Q: What is the target?

A: It is HypA from Gemmatimonadota, a nickel metallochaperone involved in hydrogenase maturation.

Q: Here is its sequence: MHEMSLALEVCRIAKRHVSREQLEQIVEVGIEVGDQSGVEPDSLEFWLESMLTTPPFKQGRPVITRVRGDVLRVSYLEVDDGRPDD

And here is the starting nanobody: EVQLVESGGGLVQPGGSLRLSCAASGFTFSSYFMSWVRQAPGKGLEWIGRISRSGSTIYNPSLESLVTISRDNSKNTLYLQMNSLRAEDTATYYCARSKGGIVPLGGVPGLDVWGQGTTVTVSS

Computed backbone of the complex, before any changes:
Amino acid sequence: MHEMSLALEVCRIAKRHVSREQLEQIVEVGIEVGDQSGVEPDSLEFWLESMLTTPPFKQGRPVITRVRGDVLRVSYLEVDDGRPDD
Amino acid sequence: EVQLVESGGGLVQPGGSLRLSCAASGFTFSSYFMSWVRQAPGKGLEWIGRISRSGSTIYNPSLESLVTISRDNSKNTLYLQMNSLRAEDTATYYCARSKGGIVPLGGVPGLDVWGQGTTVTVSS
Repeated sequence: MHEMSLALEVCRIAKRHVSREQLEQIVEVGIEVGDQSGVEPDSLEFWLESMLTTPPFKQGRPVITRVRGDVLRVSYLEVDDGRPDD
Repeated sequence: EVQLVESGGGLVQPGGSLRLSCAASGFTFSSYFMSWVRQAPGKGLEWIGRISRSGSTIYNPSLESLVTISRDNSKNTLYLQMNSLRAEDTATYYCARSKGGIVPLGGVPGLDVWGQGTTVTVSS
């Protein structure tokens, strides 16, 4: 499934950018999906909701922002590691 | 009180270089990921890149060869070096702070504090 493979790639990107311990601390993954990307946002969201709550993840939630153009990008990870905001 | 103030914009000829600065105040600058974003006249926001707390950078691939982001945590200052400027680089350039807990990987989502911007015009 195209969106399942993209969800796996999103998870691989997350694994590259935080430590193994931080994967369970991911609470949010932001993704931009363009209207010319060929990606179904609801399908991608479905797969990510499953994968981001399955080990090595724990409590992550996808946040999909629909944008114009041929865009598919992981825009951020949000980690709840107890660090205070200023 | 939380503030970002960009400076260093102006008129530059094609092929020229320019260094922008962003002065941060009212927060612990060294604890935040920072980004540069630009907006050309009549266009949407275009993310340039981000720099981590320790100085690790990720850039928009379309701009990577033209820009360098650096920071000096002792001076609470973020920098953007731009080289080989073209007319299409004419834009208002903004610095922005990531919300705490955010690891930015591209784009503008998660940026909670923005400067007023500094305008760069590339024209012969």

Where do they meet?

A: At an exposed target strand, a neighbouring helix and the acidic C-terminal tail. The binder's CDR3 forms backbone hydrogen bonds with target Ser75, Leu77 and Val79, while CDR1 meets target Asp86. Numbering is sequential along each chain, without an antibody scheme. All structures and effects on binding are computed predictions, not measurements.

Q: Does R53K/L105Y favour or disfavour binding?

A: It is predicted to disfavour binding strongly. In the parent, binder Leu105 rests against target His17, Val74 and Leu77, and binder Arg53 lies near the similarly charged target Arg83. The variant cannot be placed reliably, so no new contacts explain the loss. The starting design remains the parent.

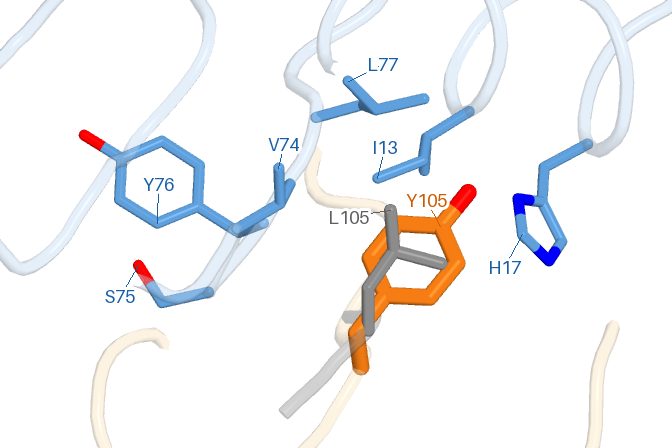
L105Y near target His17, Val74 and Leu77, with the old side chain gray, the new one orange and target residues blue. In every panel, a dashed line is a polar contact in that particular model; the discussion ignores those that don't recur across predictions.

Q: Would Y32T/G101E disrupt binding?

A: Yes, predicted binding falls. Binder Tyr32 touches target Asp86 and hydrogen-bonds to its backbone, whereas threonine makes no lasting contact, probably for lack of reach. Binder Glu101 simply keeps glycine's backbone bond to target Val79. The binder also shifts, which blurs the cause.

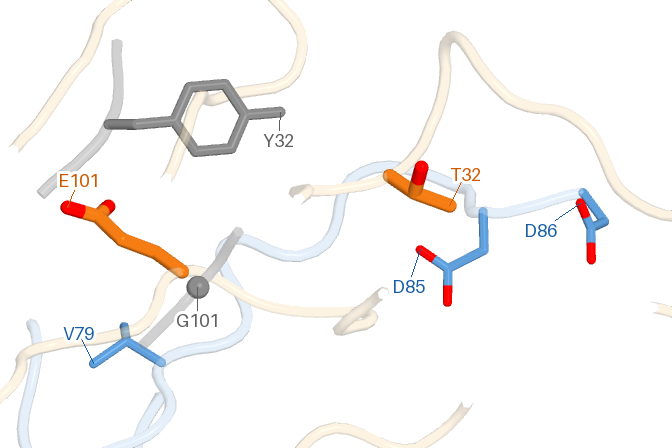
G101E and Y32T with target Val79, Asp85 and Asp86.

Q: Before I order S31K/G100Y, does it hurt binding?

A: No, it is predicted to help, and this becomes the parent. Binder Lys31 leans on target Asp86, where serine had no stable contact, while Tyr100 only grazes target Glu78. The binder repositions, its Arg53 forming a salt bridge with target Asp81 and its Ser56 a hydrogen bond with target Gln22. Positive charge plausibly suits the acidic tail, but neither mutation can be credited alone.

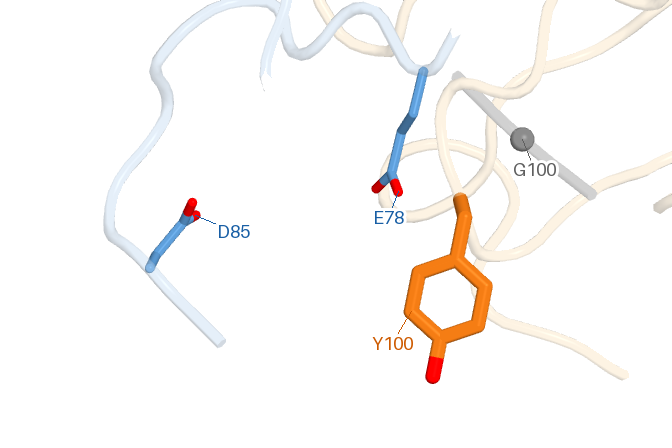
G100Y with target Glu78 and Asp85.

Q: After F33Y/G106V, how well does the nanobody bind?

A: Better, by prediction, so both mutations carry forward. Binder Phe33 only skims the target, while tyrosine's added hydroxyl allows a hydrogen bond to target Asp81. Binder Val106 lies against target Arg73 and Ser75 and bonds to the Ser75 backbone, where the parent's glycine makes scant contact. Either gain could be responsible.

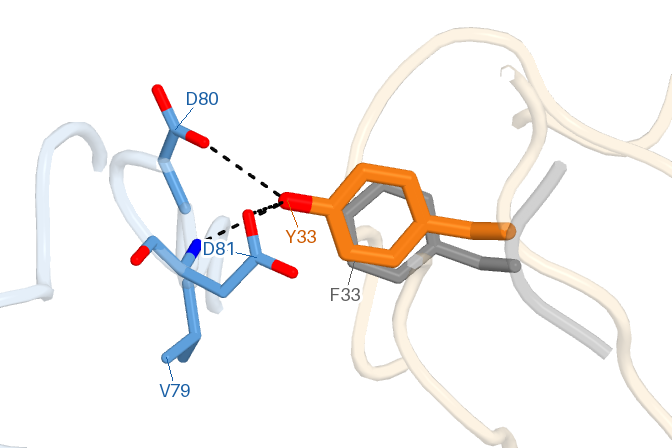
F33Y with target Val79, Asp80 and Asp81.

Q: Does K31R/V106H weaken or strengthen binding?

A: It strengthens modelled binding and becomes the parent. Binder Lys31 by now only brushes target Asp86. Arginine forms a salt bridge there and a hydrogen bond to the backbone of target Pro84, perhaps outweighing repulsion from nearby target Arg83. Binder His106 keeps valine's contact with target Arg73 and its backbone bond to Ser75.

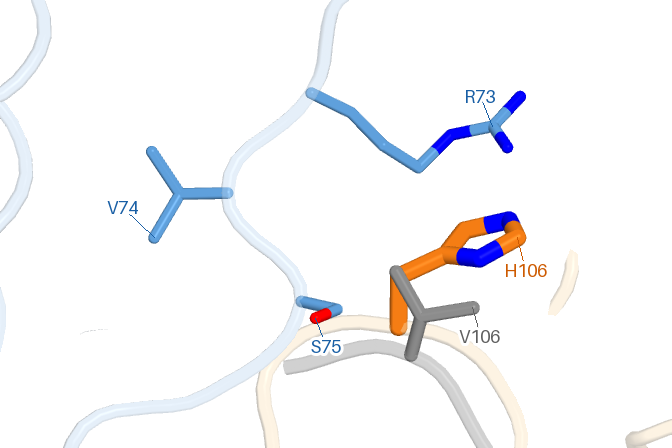
V106H with target Arg73, Val74 and Ser75.

Q: Can G101N/V103S be regarded as beneficial?

A: No, it is predicted to be highly detrimental. Both binder positions retain their backbone bonds, and Asn101 adds contact with target Val79, but Ser103 loses valine's packing against target Leu77. The salt bridge from binder Lys99 to target Glu78 also goes. Backbone pairing alone seems insufficient.

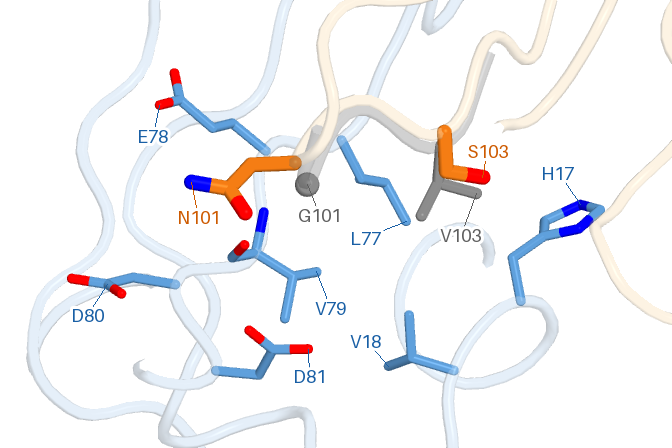
G101N and V103S with target Leu77, Glu78 and Val79.

Q: Is binding favoured or disfavoured by P104L/L105H?

A: Heavily disfavoured, in the prediction. Binder Pro104 hardly meets the target, while Leu105 nestles against target His17 and Val74. No trustworthy arrangement emerges for the variant, so lost loop rigidity and lost hydrophobic packing are only possibilities.

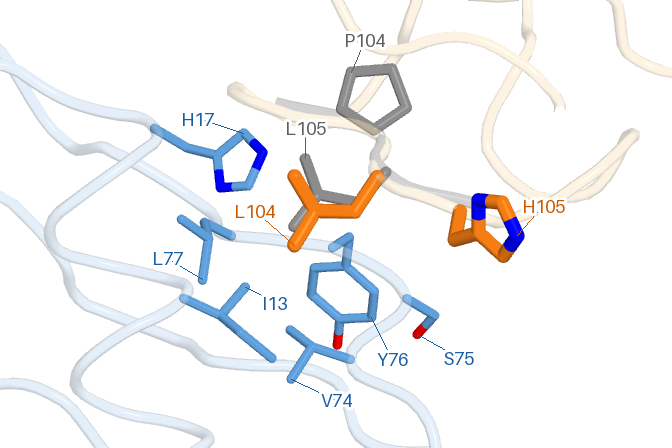
L105H and P104L with target His17, Val74, Ser75 and Tyr76.

Q: Would T28S/Y32G disrupt binding?

A: Yes, severe disruption is expected. Binder Thr28 and Tyr32 both hydrogen-bond to target Asp86. Serine leaves only a faint contact, glycine nothing lasting, and binder Phe27 lets go of Asp86 too. This suggests that CDR1's hold on the tail matters.

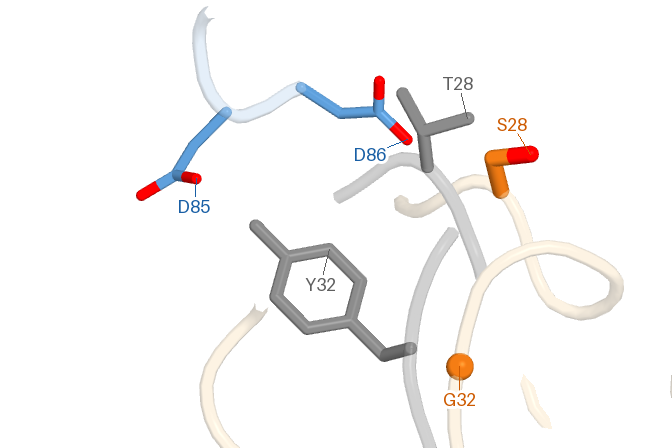
Y32G and T28S with target Asp85 and Asp86.

Q: Before R31Y/Y32K goes on the order sheet, does it hurt binding?

A: Yes, computed binding suffers. Binder Tyr31 lacks arginine's salt bridge to target Asp86 and its bond to Pro84. Binder Lys32 trades tyrosine's hold on Asp86 for a salt bridge with target Asp85, which now also lies near the binder's negative Asp112. Where the positive charge sits appears to matter.

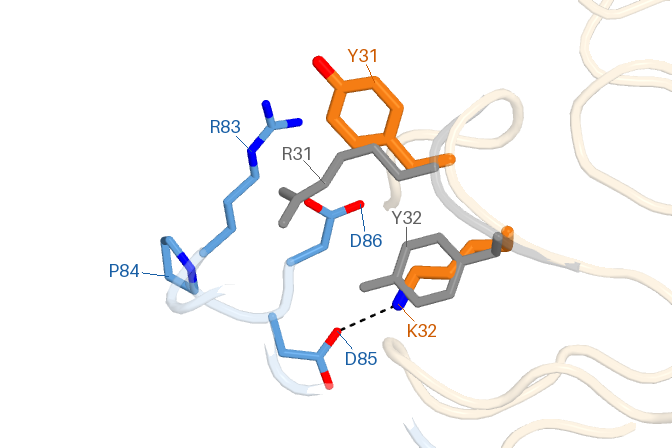
R31Y and Y32K with target Arg83, Pro84, Asp85 and Asp86.

Q: How well does it bind after Y100S/L105N?

A: Far less well, according to the prediction. In this parent, binder Tyr100 hydrogen-bonds to target Asp81 and lies across Asp81, Arg83 and Asp85, which serine scarcely engages. Binder Asn105 replaces leucine's packing with hydrogen bonds to target His17 and the Val74 backbone. These polar contacts apparently cannot repay the combined losses.

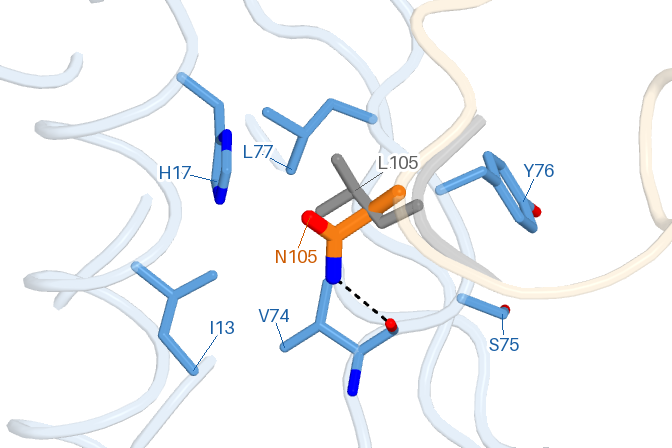
L105N with target His17, Val74 and Ser75.

Q: Does T28I/L105Y weaken or strengthen binding?

A: It greatly weakens predicted binding. Binder Ile28 keeps the backbone bond to target Asp86 but lacks threonine's hydrogen-bonding hydroxyl. Binder Tyr105 touches target His17, Ser75, Tyr76 and Leu77, yet leaves Val74. Binder Arg31 and Tyr100 also lose hydrogen bonds to the tail, so the larger ring's wider contact need not mean a better fit.

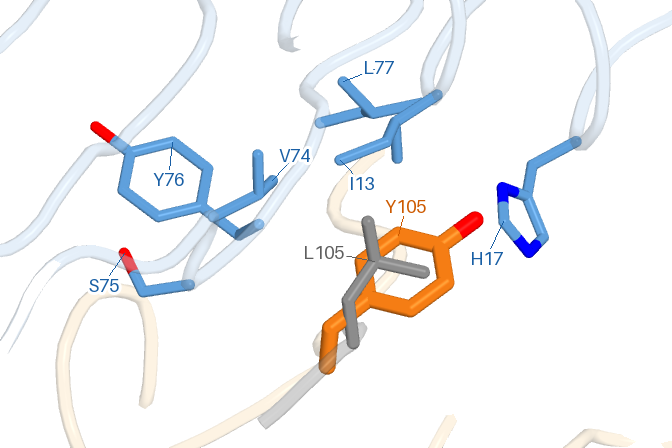
L105Y with target His17, Val74, Ser75, Tyr76 and Leu77.

Q: Is H106G/P109E beneficial for engaging the target?

A: No, it is computed to be very detrimental. Binder Gly106 makes backbone bonds but loses histidine's packing against target Arg73. Binder Pro109 rests on target Ser75 and Tyr76. Glutamate keeps the Tyr76 contact and bonds to target Thr65, but approaches target Glu32. Lost packing and charge repulsion may both contribute.

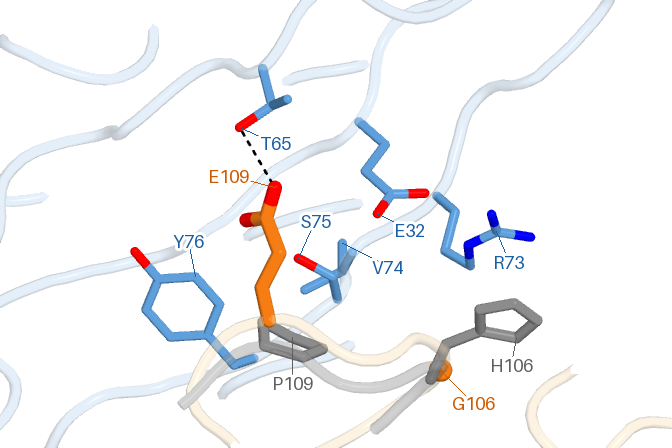
P109E and H106G with target Glu32, Thr65, Arg73 and Tyr76.

Q: Comment on whether Y32I/I102V favours or disfavours binding.

A: It disfavours modelled binding. Binder Ile32 keeps none of tyrosine's contacts with target Asp86, suggesting that hydrophobicity is not enough there. Binder Ile102 spans target Tyr76 and Glu78, while the shorter valine reaches only Glu78.

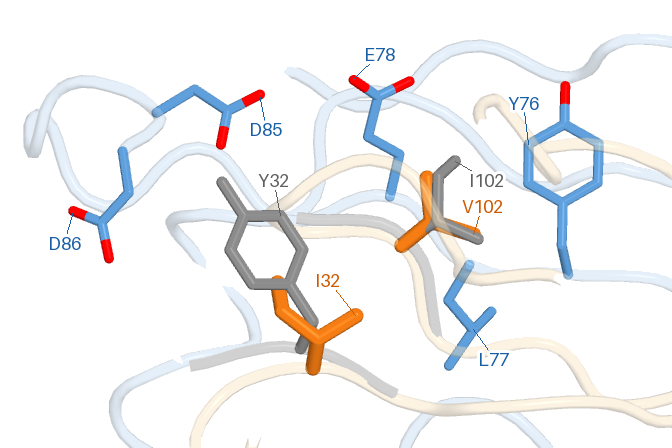
I102V and Y32I with target Tyr76, Glu78 and Asp86.

Q: Would V103Y/H106G disrupt binding?

A: Yes, predicted binding drops sharply. Binder Tyr103 gives up valine's packing against target Leu77, instead touching Val18 and Val79 and hydrogen-bonding to Gln22. Binder Gly106 again loses the packing against target Arg73. Both variants carrying H106G fare badly, but neither isolates it.

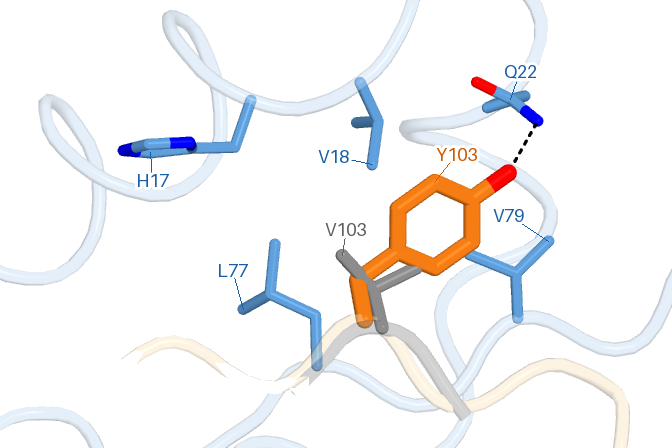
V103Y with target Val18, Gln22, Leu77 and Val79.

Q: If I order Y100G/P109E, should I expect it to hurt binding?

A: Yes, binding is expected to suffer. Without the ring, binder Gly100 merely grazes target Asp85. Binder Glu109 still touches target Tyr76 but loses proline's contact with Ser75, and binder Lys99 loses its salt bridge to target Glu78. Reduced contact with both tail and strand is a plausible cause.

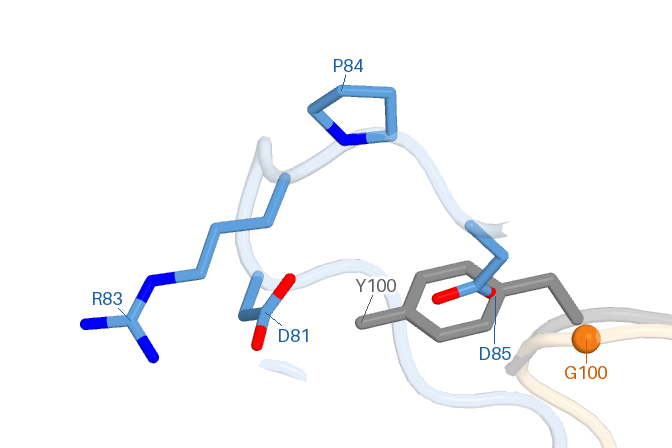
Y100G with target Asp81, Arg83, Pro84 and Asp85.

Q: After Y32T/Y100T, how well does it bind?

A: Less well than the parent, by prediction. Binder Thr32 loses target Asp86, and Thr100 touches target Glu78 instead of the tail. The binder moves, its Tyr33 gaining hydrogen bonds to target Asp80 and Asp81 while its Phe27 and Thr28 release Asp86. The threonines seem too short to hold the tail's end.

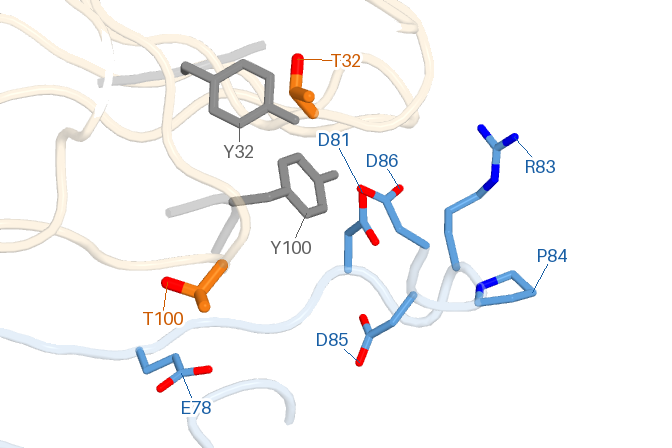
Y100T and Y32T with target Glu78, Asp81, Asp85 and Asp86.

Q: Is binding weaker or stronger with R31W/L105S?

A: Much weaker, as computed. The mutations remove the binder charge that pairs with target Asp86 and the leucine that lies against target His17 and Val74. The variant's placement is too uncertain for contacts to show which matters more.

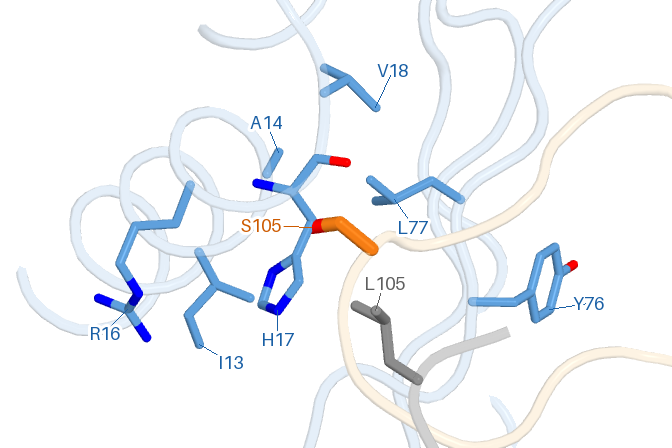
L105S laid onto the parent's pose, with target Ile13, His17, Tyr76 and Leu77.

Q: Can R31Y/Y100R be considered beneficial?

A: No, it is predicted to be detrimental. Binder Tyr31 loses the salt bridge to target Asp86. Binder Arg100 forms its own, but gives up tyrosine's contacts and sits near the positive target Arg83. Binder Thr28 and Tyr32 also lose hydrogen bonds to Asp86, so the relocated bridge looks a poor exchange.

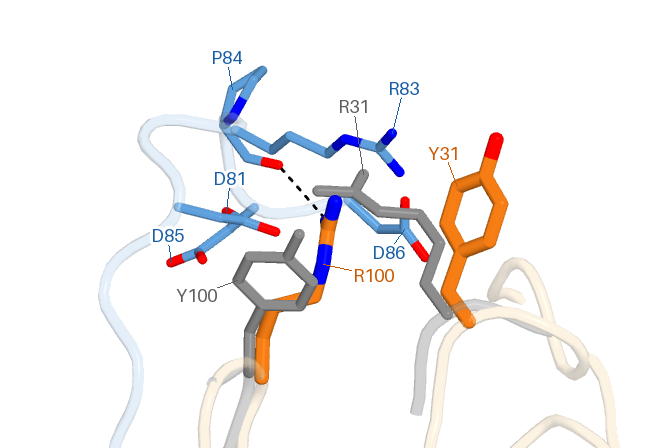
Y100R and R31Y with target Asp81, Arg83 and Asp86.

Q: Which design ranks best overall?

A: The one carrying S31R/F33Y/G100Y/G106H relative to the start. Its predicted binding is far better, and its interface is modelled with confidence.

Its sequence is: EVQLVESGGGLVQPGGSLRLSCAASGFTFSRYYMSWVRQAPGKGLEWIGRISRSGSTIYNPSLESLVTISRDNSKNTLYLQMNSLRAEDTATYYCARSKYGIVPLHGVPGLDVWGQGTTVTVSS

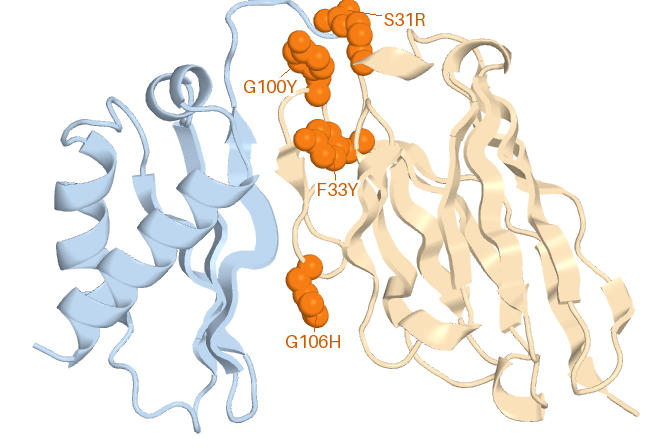
The whole final complex, with the target pale blue, the binder pale orange and side chains that differ from the start as orange spheres.

Q: What does this target want from a binder?

A: Since the mutations come in pairs, preferences at single positions are inferences. Along the target strand, the predictions favour backbone pairing through binder positions 101, 103, 105 and 106, supported by side-chain packing. That means aliphatic residues, with binder Ile102 against target Tyr76 and Glu78, Val103 against target Leu77, and Leu105 against target His17 and Val74. Binder His106 covers target Arg73, Pro109 covers target Ser75 and Tyr76, and glycine suffices at 101.

At the tail, they favour binder Phe27, the hydrogen-bonding Thr28 and Tyr32, and the positive Arg31 gathered around target Asp86, with the binder's aromatic Tyr100 across target Asp81, Arg83 and Asp85. They argue against replacing binder Tyr32, shrinking Tyr100, putting polar or aromatic residues at 103 or 105, returning to glycine at 106, or adding negative charge at 109.